A nanobody against an SCP2 domain-containing protein from Actinomycetes

An arginine stands out in the site discussed here: it sits on a helix, a charged residue among leucines, on the surface of an SCP2 domain-containing protein from Actinomycetes. The binder is a nanobody, which meets this surface with its three variable loops, the CDRs. No experiment stands behind what follows: the structures are computed, and so is every effect on binding.

Target sequence: MSIEMPKVRYLSAEYLAELEKRGPRMPARPGLHVEIQYHIKDVPDGEDIKYYFRIHDGRLTEARLGTLEKSMCSLTMSYKNSVKVTTGELRPLVGLMTGRVRPSGDLARLRSMVPTLETEEFKALSSEVHDMTEY

Starting nanobody: QVQLVESGGGLVQPRGSLRLSCAASGFTSEIYMMSWYRQAPGKEREMVSTINLLLDITNYSDSVKGRFTISRDNAKNTVYLHMNSLKPEDTAVYYCNAMSADDSPWGQGTQVTVSS

Predicted complex (target, then binder):
């Protein structure tokens, strides 16, 4: 009895769909509504990747490739550093302190998400997606 | 053009004070972190102080804690380094750095000399 787990390519539409699917399991943060534009640069053999998250009451409701019509805040990082954050090699806070993760826009709104990143619930969901991701 | 201009350096006696200024212009993305570094002759450039607007945190190297204060005037995109109780060991060229999503330039530096 072995279930073959299909891999999804990092930052593909399928990868983002797996994140979105798990959004309802994130810790609730009533009143916390955030829209975050991601810009991933220095992609091996490719163009920059843009994707965005919509967060409602602290939970991810949308994870889509593309650009928000009006971005309230954004995060920019290299592909290499994005992999390190996703795999846990680079803690998000360290990335922000060292300039490897670069914010723009509504900084207070971005800061409000930091406590969620440290929860065991969020870490478990991230680990699930990481285990099925091909980098 | 993205530009940082430092000013306020000079010659000062031990236990004296100076205020350095760093004015930023030409950034198209918001600046989220500004820092002071210094480099003494024959030494590597080292962090002195950082103000991170995302995390709402200021940091200081151990060698300057309690003597130096970083502050920012958001209306003018200017950061200051207030230096008190200066020591000969503080002699260096002081550099400003600012970071945004797209840029992280350095200024040209301003010389601080503390006489012995």
């Amino acid at each position: 009895m072995s279930i073959e787990m299909p891999k999804v390519r990092y930052l593909s539409a399928e990868y983002l769909a797996e994140l979105e699917k798990r959004g309802p399991r994130m810790p609730a943060r009533p009143g916390l509504h955030v829209e975050i534009q991601y810009h991933i640069k220095d992609v091996p053999d490719g163009e920059d990747i843009k994707y965005y998250f919509r967060i409602h009451d602290g939970r991810l409701t949308e994870a889509r490739l593309g650009t928000l019509e009006k971005s309230m805040c954004s995060l920019t990082m290299s592909y290499k550093n994005s992999v390190k954050v996703t795999t846990g090699e680079l803690r998000p806070l360290v990335g922000l302190m060292t300039g490897r993760v670069r914010p723009s826009g509504d900084l207070a709104r971005l800061r409000s998400m930091v406590p969620t990143l440290e929860t065991e619930e969020f870490k478990a969901l991230s680990s699930e997606v990481h285990d099925m991701t091909e980098y | 053009q993205v530009q940082l201009v430092e000013s306020g350096g000079g010659l000062v006696q031990p236990r004296g004070s100076l205020r350095l200024s760093c004015a930023a212009s030409g950034f198209t993305s918001e600046i989220y972190m500004m820092s002071w570094y210094r480099q003494a002759p024959g030494k590597e450039r080292e962090m002195v102080s950082t103000i991170n607007l995302l995390l709402d945190i200021t940091n200081y190297s151990d060698s300057v804690k309690g003597r130096f204060t970083i502050s920012r005037d958001n209306a003018k995109n200017t950061v200051y380094l207030h230096m008190n109780s200066l020591k000969p060991e503080d002699t260096a060229v002081y550099y400003c750095n600012a970071m945004s999503a797209d840029d992280s330039p350095w200024g040209q530096g301003t010389q601080v000399t503390v006489s012995s």

Both chains are numbered sequentially from their first residue. The arginine is Arg111 of the target. Around it lie the target's Leu93, Leu96, Met97, Leu107 and Leu110, all on helices, while Arg102 and Pro103 sit on a neighboring strand. In the starting model, CDR2 of the binder covers the greasy part: Leu54 lies against Leu96, Pro103, Leu107 and Arg111, and its backbone hydrogen-bonds to Arg111, while Leu55 rests on Leu93, Leu96 and Met97. Tyr32 in CDR1 covers Arg102, Pro103 and Leu107, and Met99 in CDR3 sits over Gly99.

The first mutant changes isoleucine 31 to phenylalanine, in CDR1. Ile31 has no lasting contact with the target. The edit is expected to help a great deal, and it is carried forward. Yet Phe31 makes no lasting contact either. The differences appear elsewhere: the backbone of the binder's Leu53 now hydrogen-bonds to Arg111, and Met99 also rests on Arg102. Any benefit from the ring is therefore probably indirect, and the contacts don't show how it arises.

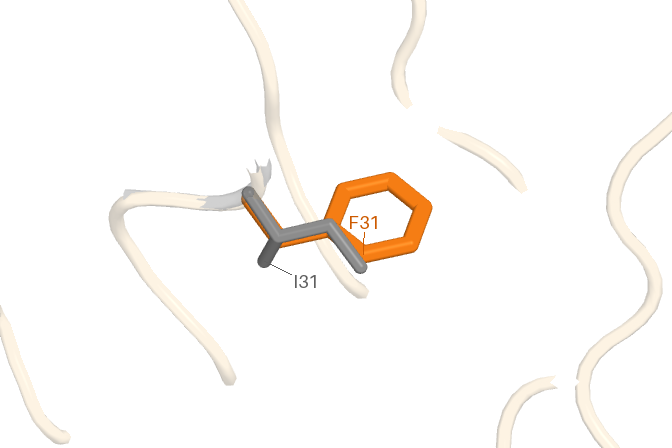
Close-up of isoleucine 31 to phenylalanine, with the old side chain in gray and the new one in orange; target residues would be blue, but none is close enough to be drawn. Here and below, any dashes link polar atoms that lie close in one sampled model; the description keeps to bonds found in a majority of the models.

Next comes leucine 53 to phenylalanine, in CDR2, at the residue whose backbone has just gained that bond to Arg111. This mutant is expected to be a weaker binder, so the best design so far stays as it was. Phe53 only grazes Leu107, and the backbone bond is gone. Asp56 of the binder does form a salt bridge with Arg111, but that evidently does not make up the difference. The larger side chain may not fit here without disturbing the backbone.

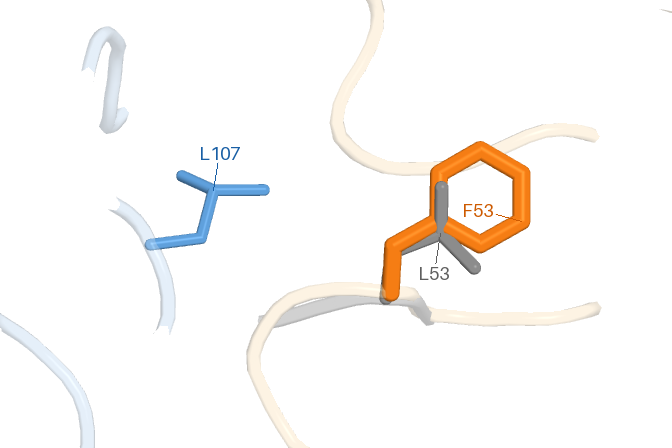
Close-up of leucine 53 to phenylalanine, with the target's Leu107.

In CDR3, aspartate 103 to tyrosine alters a residue at the edge of the interface, where Asp103 lightly touches the target's Arg102. The edit is expected to hurt, and it is dropped. Tyr103 touches Arg102 just as lightly, so the contacts alone don't separate the two. What has gone is a negative charge beside a positive one, which is a plausible reason.

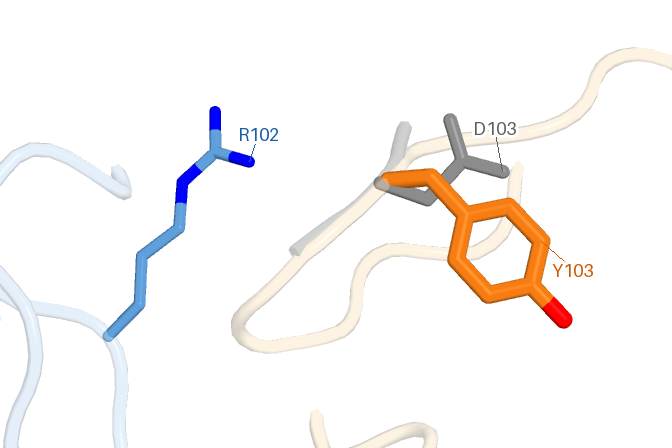
Close-up of aspartate 103 to tyrosine, with the target's Arg102.

Another mutant carries two edits, isoleucine 57 to lysine in CDR2 and serine 100 to threonine in CDR3. Ile57 has no lasting contact, whereas the backbone of Ser100 hydrogen-bonds to Arg102. Together the edits are expected to make a much weaker binder, and neither is kept. The model finds no placement it can trust, so there are no new contacts to read. An added positive charge near a site that already holds arginines could be unwelcome, but nothing here separates the lysine from the threonine.

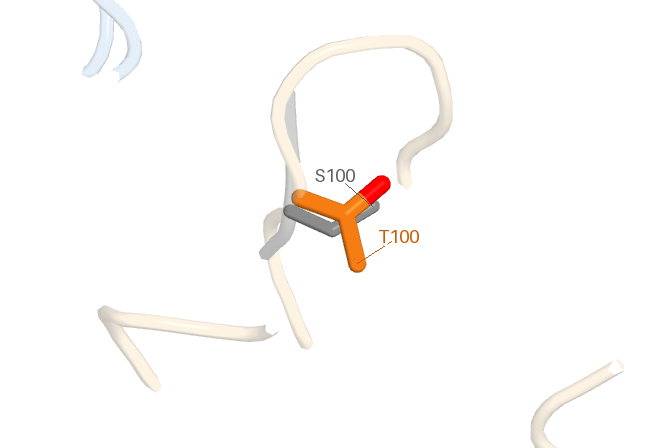
Close-up of serine 100 to threonine, with no target residue close enough to be drawn.

Position 53 returns with leucine 53 to tyrosine. As before, the leucine's contribution is its backbone hydrogen bond to Arg111. The tyrosine is expected to hurt badly, and the best design so far is unchanged. Tyr53 has no lasting contact with the target, and the backbone bond is lost, as it was with phenylalanine. Bulk again looks like the likely problem, since both large rings coincide with the loss of that bond.

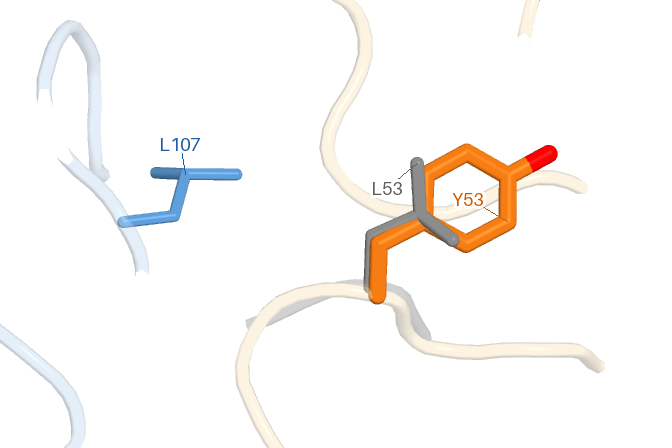
Close-up of leucine 53 to tyrosine, with the target's Leu107.

Two CDR2 edits then arrive together: leucine 54 to isoleucine and aspartate 56 to tyrosine. Leu54 is the central greasy contact, lying against Leu96, Pro103, Leu107, Leu110 and Arg111, with its backbone bonded to Arg111. Asp56 touches Arg111 lightly. The pair is expected to be a much weaker binder and is set aside. No reliable pose emerges. Isoleucine is as greasy as leucine but branches closer to the backbone, and tyrosine gives up a negative charge near Arg111; either change could matter, and the mutant can't say which does.

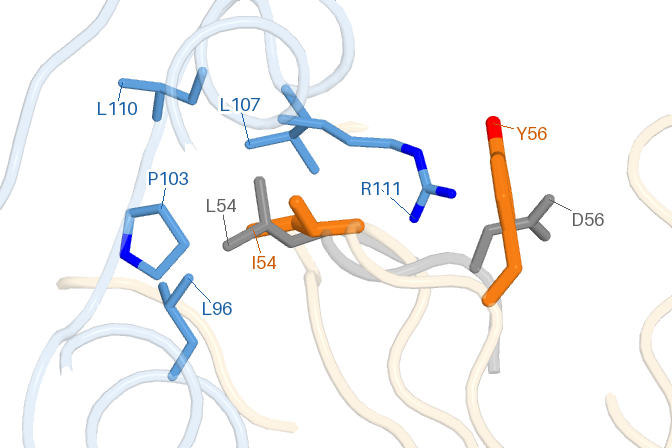
Close-up of leucine 54 to isoleucine and aspartate 56 to tyrosine, with the target's Leu96, Pro103, Leu107, Leu110 and Arg111.

The following mutant puts glutamine at two greasy positions, with methionine 33 to glutamine in CDR1 and leucine 54 to glutamine in CDR2. Met33 makes slight contact with Met97, Thr98 and Gly99, while Leu54 has the broad contact just described. This combination, too, is expected to hurt badly, and it goes no further. The binder cannot be placed with confidence. Polar side chains facing leucines would be a sensible explanation, though the two edits are not separated.

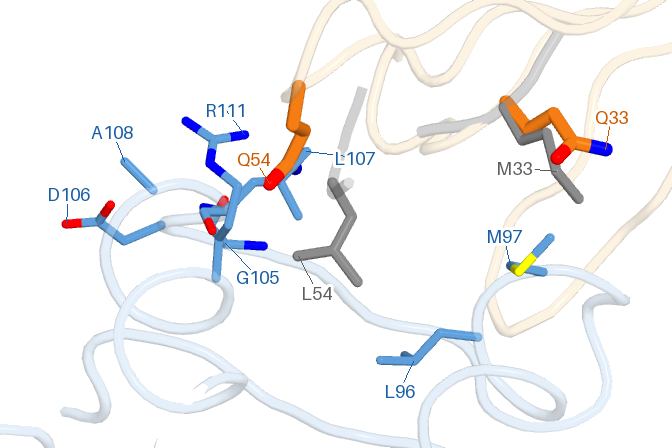
Close-up of leucine 54 to glutamine and methionine 33 to glutamine, laid onto the earlier design's pose, with target residues including Leu96, Met97, Leu107 and Arg111.

Back in CDR1, tyrosine 32 to phenylalanine removes a single hydroxyl group. Tyr32 lies on Arg102, Pro103 and Leu107. The mutant is expected to be a stronger binder and becomes the best design so far. Phe32 keeps all three contacts and adds Gly99. The hydroxyl makes no hydrogen bond to the target in the model, so a purely greasy ring probably suits this surface better.

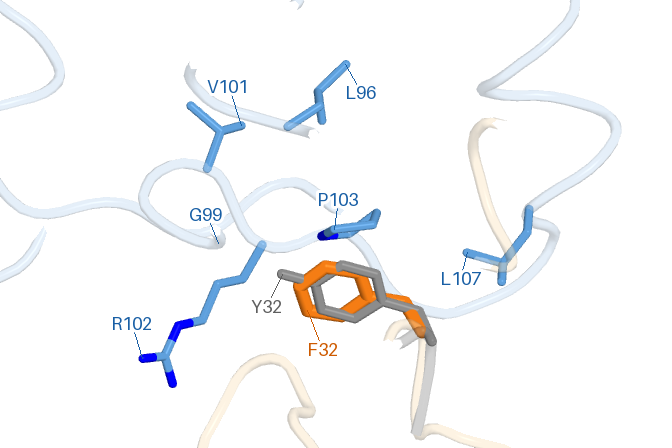
Close-up of tyrosine 32 to phenylalanine, with the target's Leu96, Gly99, Val101, Arg102, Pro103 and Leu107.

Leucine 54 to aspartate tests a charge at the center of CDR2, where the leucine still covers Leu96, Pro103, Leu107, Leu110 and Arg111 and its backbone still bonds to Arg111. This edit is expected to hurt severely, and the leucine stays. The model offers no trustworthy pose. Arg111 might seem a natural partner for an aspartate, but the side chain here is mostly surrounded by greasy residues, where a charge is likely to be costly.

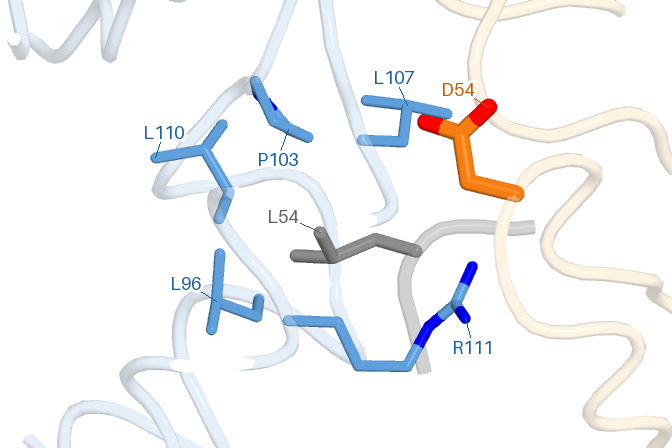
Close-up of leucine 54 to aspartate, laid onto the earlier design's pose, with the target's Leu96, Pro103, Leu107, Leu110 and Arg111.

Glutamate 30 to glutamine, in CDR1, is paired with leucine 54 to methionine. The side chain of Glu30 hydrogen-bonds to the backbone of the target's Gly105, and Leu54 has the same contacts as before. The pair is expected to help, and both edits are carried forward. Gln30 keeps the bond to Gly105 and now also rests on Ser104 and Gly105. Met54 reproduces every contact of the leucine, including the backbone bond. The visible gain is at position 30, but the two edits were never tried apart, so the credit stays shared.

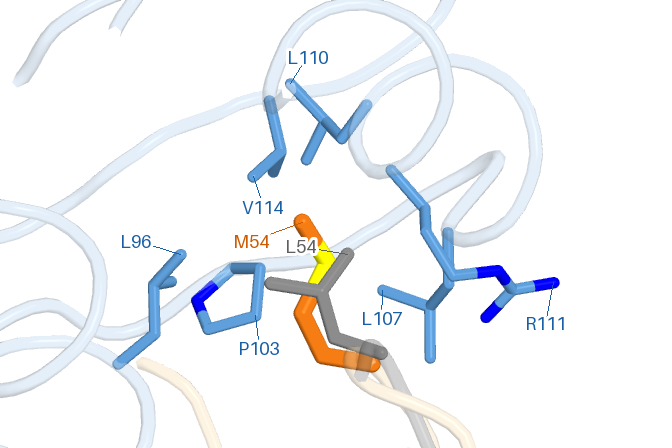
Close-up of leucine 54 to methionine, with the target's Leu96, Pro103, Leu107, Leu110, Arg111 and Val114.

Aspartate 103 to glutamate revisits the edge of CDR3, where the aspartate brushes Arg102. Little change is expected from this edit, and the aspartate is retained. Glu103 makes the same slight contact. Because the negative charge survives, this fits the idea that charge matters more than exact length at this position.

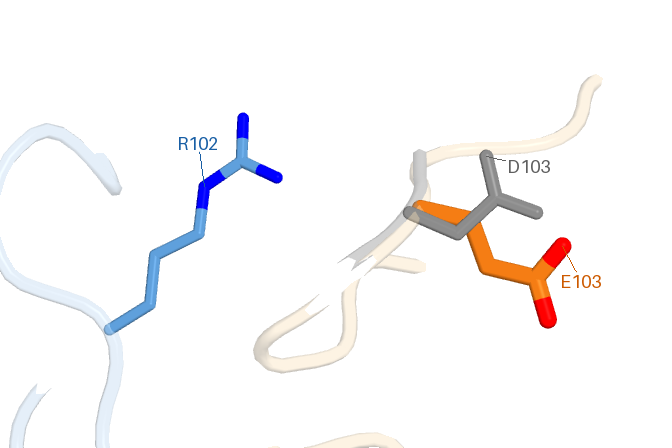
Close-up of aspartate 103 to glutamate, with the target's Arg102.

Leucine 55 to valine trims the other main CDR2 contact, the side chain resting on Leu93, Leu96 and Met97. The mutant is expected to be a much weaker binder and is not adopted. Val55 manages only a slight touch on Thr98, and Phe32 loses its contact with Gly99. Valine is shorter than leucine and probably can't fill the space between those helix residues.

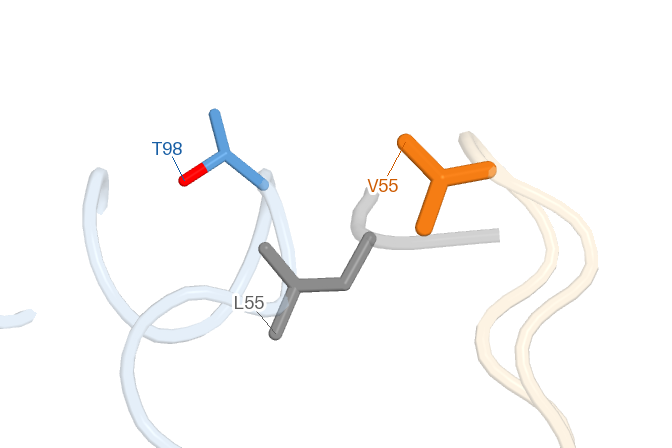
Close-up of leucine 55 to valine, with the old binder laid onto the new pose and the target's Thr98 drawn.

Phenylalanine 32 to tryptophan and alanine 101 to leucine, in CDR1 and CDR3, both add bulk. Phe32 lies on Gly99, Arg102 and Pro103; Ala101 lightly touches Thr76, Arg102, Pro103 and Ser104. Together they are expected to hurt badly, and neither is kept. Oddly, the contacts grow: Trp32 adds Leu96, and Leu101 settles on Thr76, Arg102 and Ser104. Gln30, however, loses Ser104. The contact list doesn't account for so large a drop; crowding is possible, but which edit would cause it is unknown.

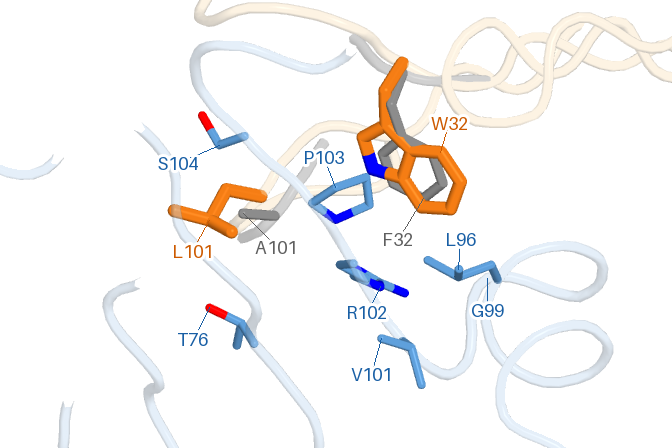
Close-up of phenylalanine 32 to tryptophan and alanine 101 to leucine, with target residues including Thr76, Leu96, Arg102, Pro103 and Ser104.

Aspartate 102 to tyrosine alters a CDR3 residue that lightly touches two positive side chains, Lys41 and Arg102. A much weaker binder is expected, and the edit is rejected. The whole pose shifts, leaving Tyr102 with only a slight touch on Arg111. Losing a negative charge that sits near a lysine and an arginine is the likeliest reason.

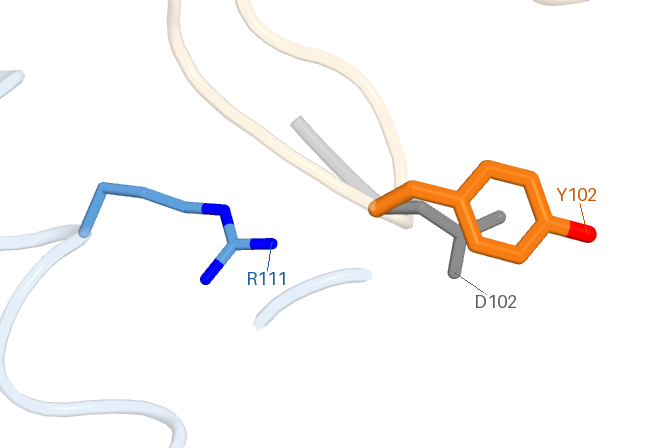
Close-up of aspartate 102 to tyrosine, with the old binder laid onto the new pose and the target's Arg111 drawn.

Phenylalanine 32 to alanine strips away the ring that covers Gly99, Arg102 and Pro103. The edit is expected to hurt severely, and the phenylalanine remains. Ala32 reaches only Pro103. Gln30 loses both its hydrogen bond to Gly105 and its contact with Ser104, and Leu53 loses its backbone bond to Arg111. The ring's surface thus seems to help hold neighboring parts of the interface in place.

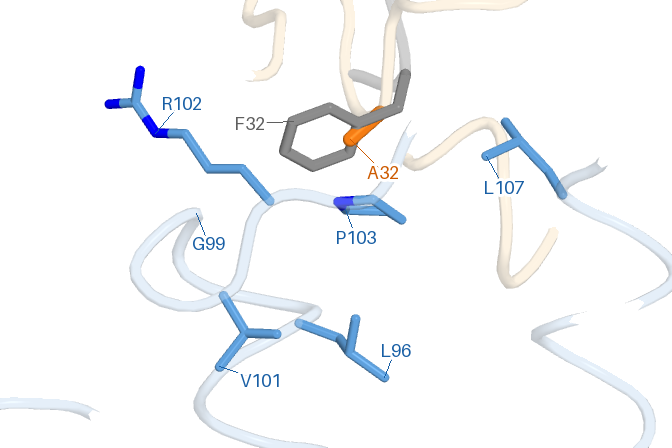
Close-up of phenylalanine 32 to alanine, with the target's Leu96, Gly99, Val101, Arg102, Pro103 and Leu107.

The best design overall is therefore the one that carries glutamine 30, phenylalanine 31, phenylalanine 32 and methionine 54. It is expected to be a much stronger binder than the starting nanobody, and its interface is modelled with confidence.

Final nanobody: QVQLVESGGGLVQPRGSLRLSCAASGFTSQFFMMSWYRQAPGKEREMVSTINLMLDITNYSDSVKGRFTISRDNAKNTVYLHMNSLKPEDTAVYYCNAMSADDSPWGQGTQVTVSS

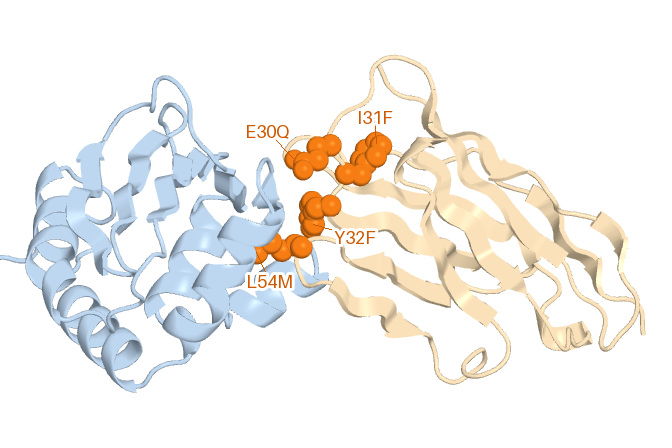
The whole final complex, with the target in pale blue, the binder in pale orange and the side chains that differ from the start shown as orange spheres.

What the predictions favor on this target is a greasy center with polar and negatively charged residues around it. Positions 54 and 55 of the binder carry that center. Position 54 wants a long, flexible, greasy side chain, leucine or methionine, against Leu96, Pro103, Leu107, Leu110 and Arg111. Aspartate fails there on its own, while isoleucine and glutamine fail only in company with other edits. Position 55 favors leucine over the shorter valine. Position 32 wants a flat ring over Arg102 and Pro103: phenylalanine is preferred to tyrosine, alanine is far too small, and tryptophan is doubtful, having been tried only alongside a second edit. At position 53 the backbone bond to Arg111 is what counts, and large aromatic rings are best avoided.

Around the edge, the target's positive charges favor aspartate at 102, and aspartate or glutamate at 103; tyrosine is predicted to hurt at both. Aspartate 56, beside Arg111, looks worth keeping for the same reason, though its replacement was never tested alone. Glutamine at 30 suits the exposed backbone of Gly105, with its share of the gain unproven. Phenylalanine at 31 is favored strongly, but for reasons the contacts leave open.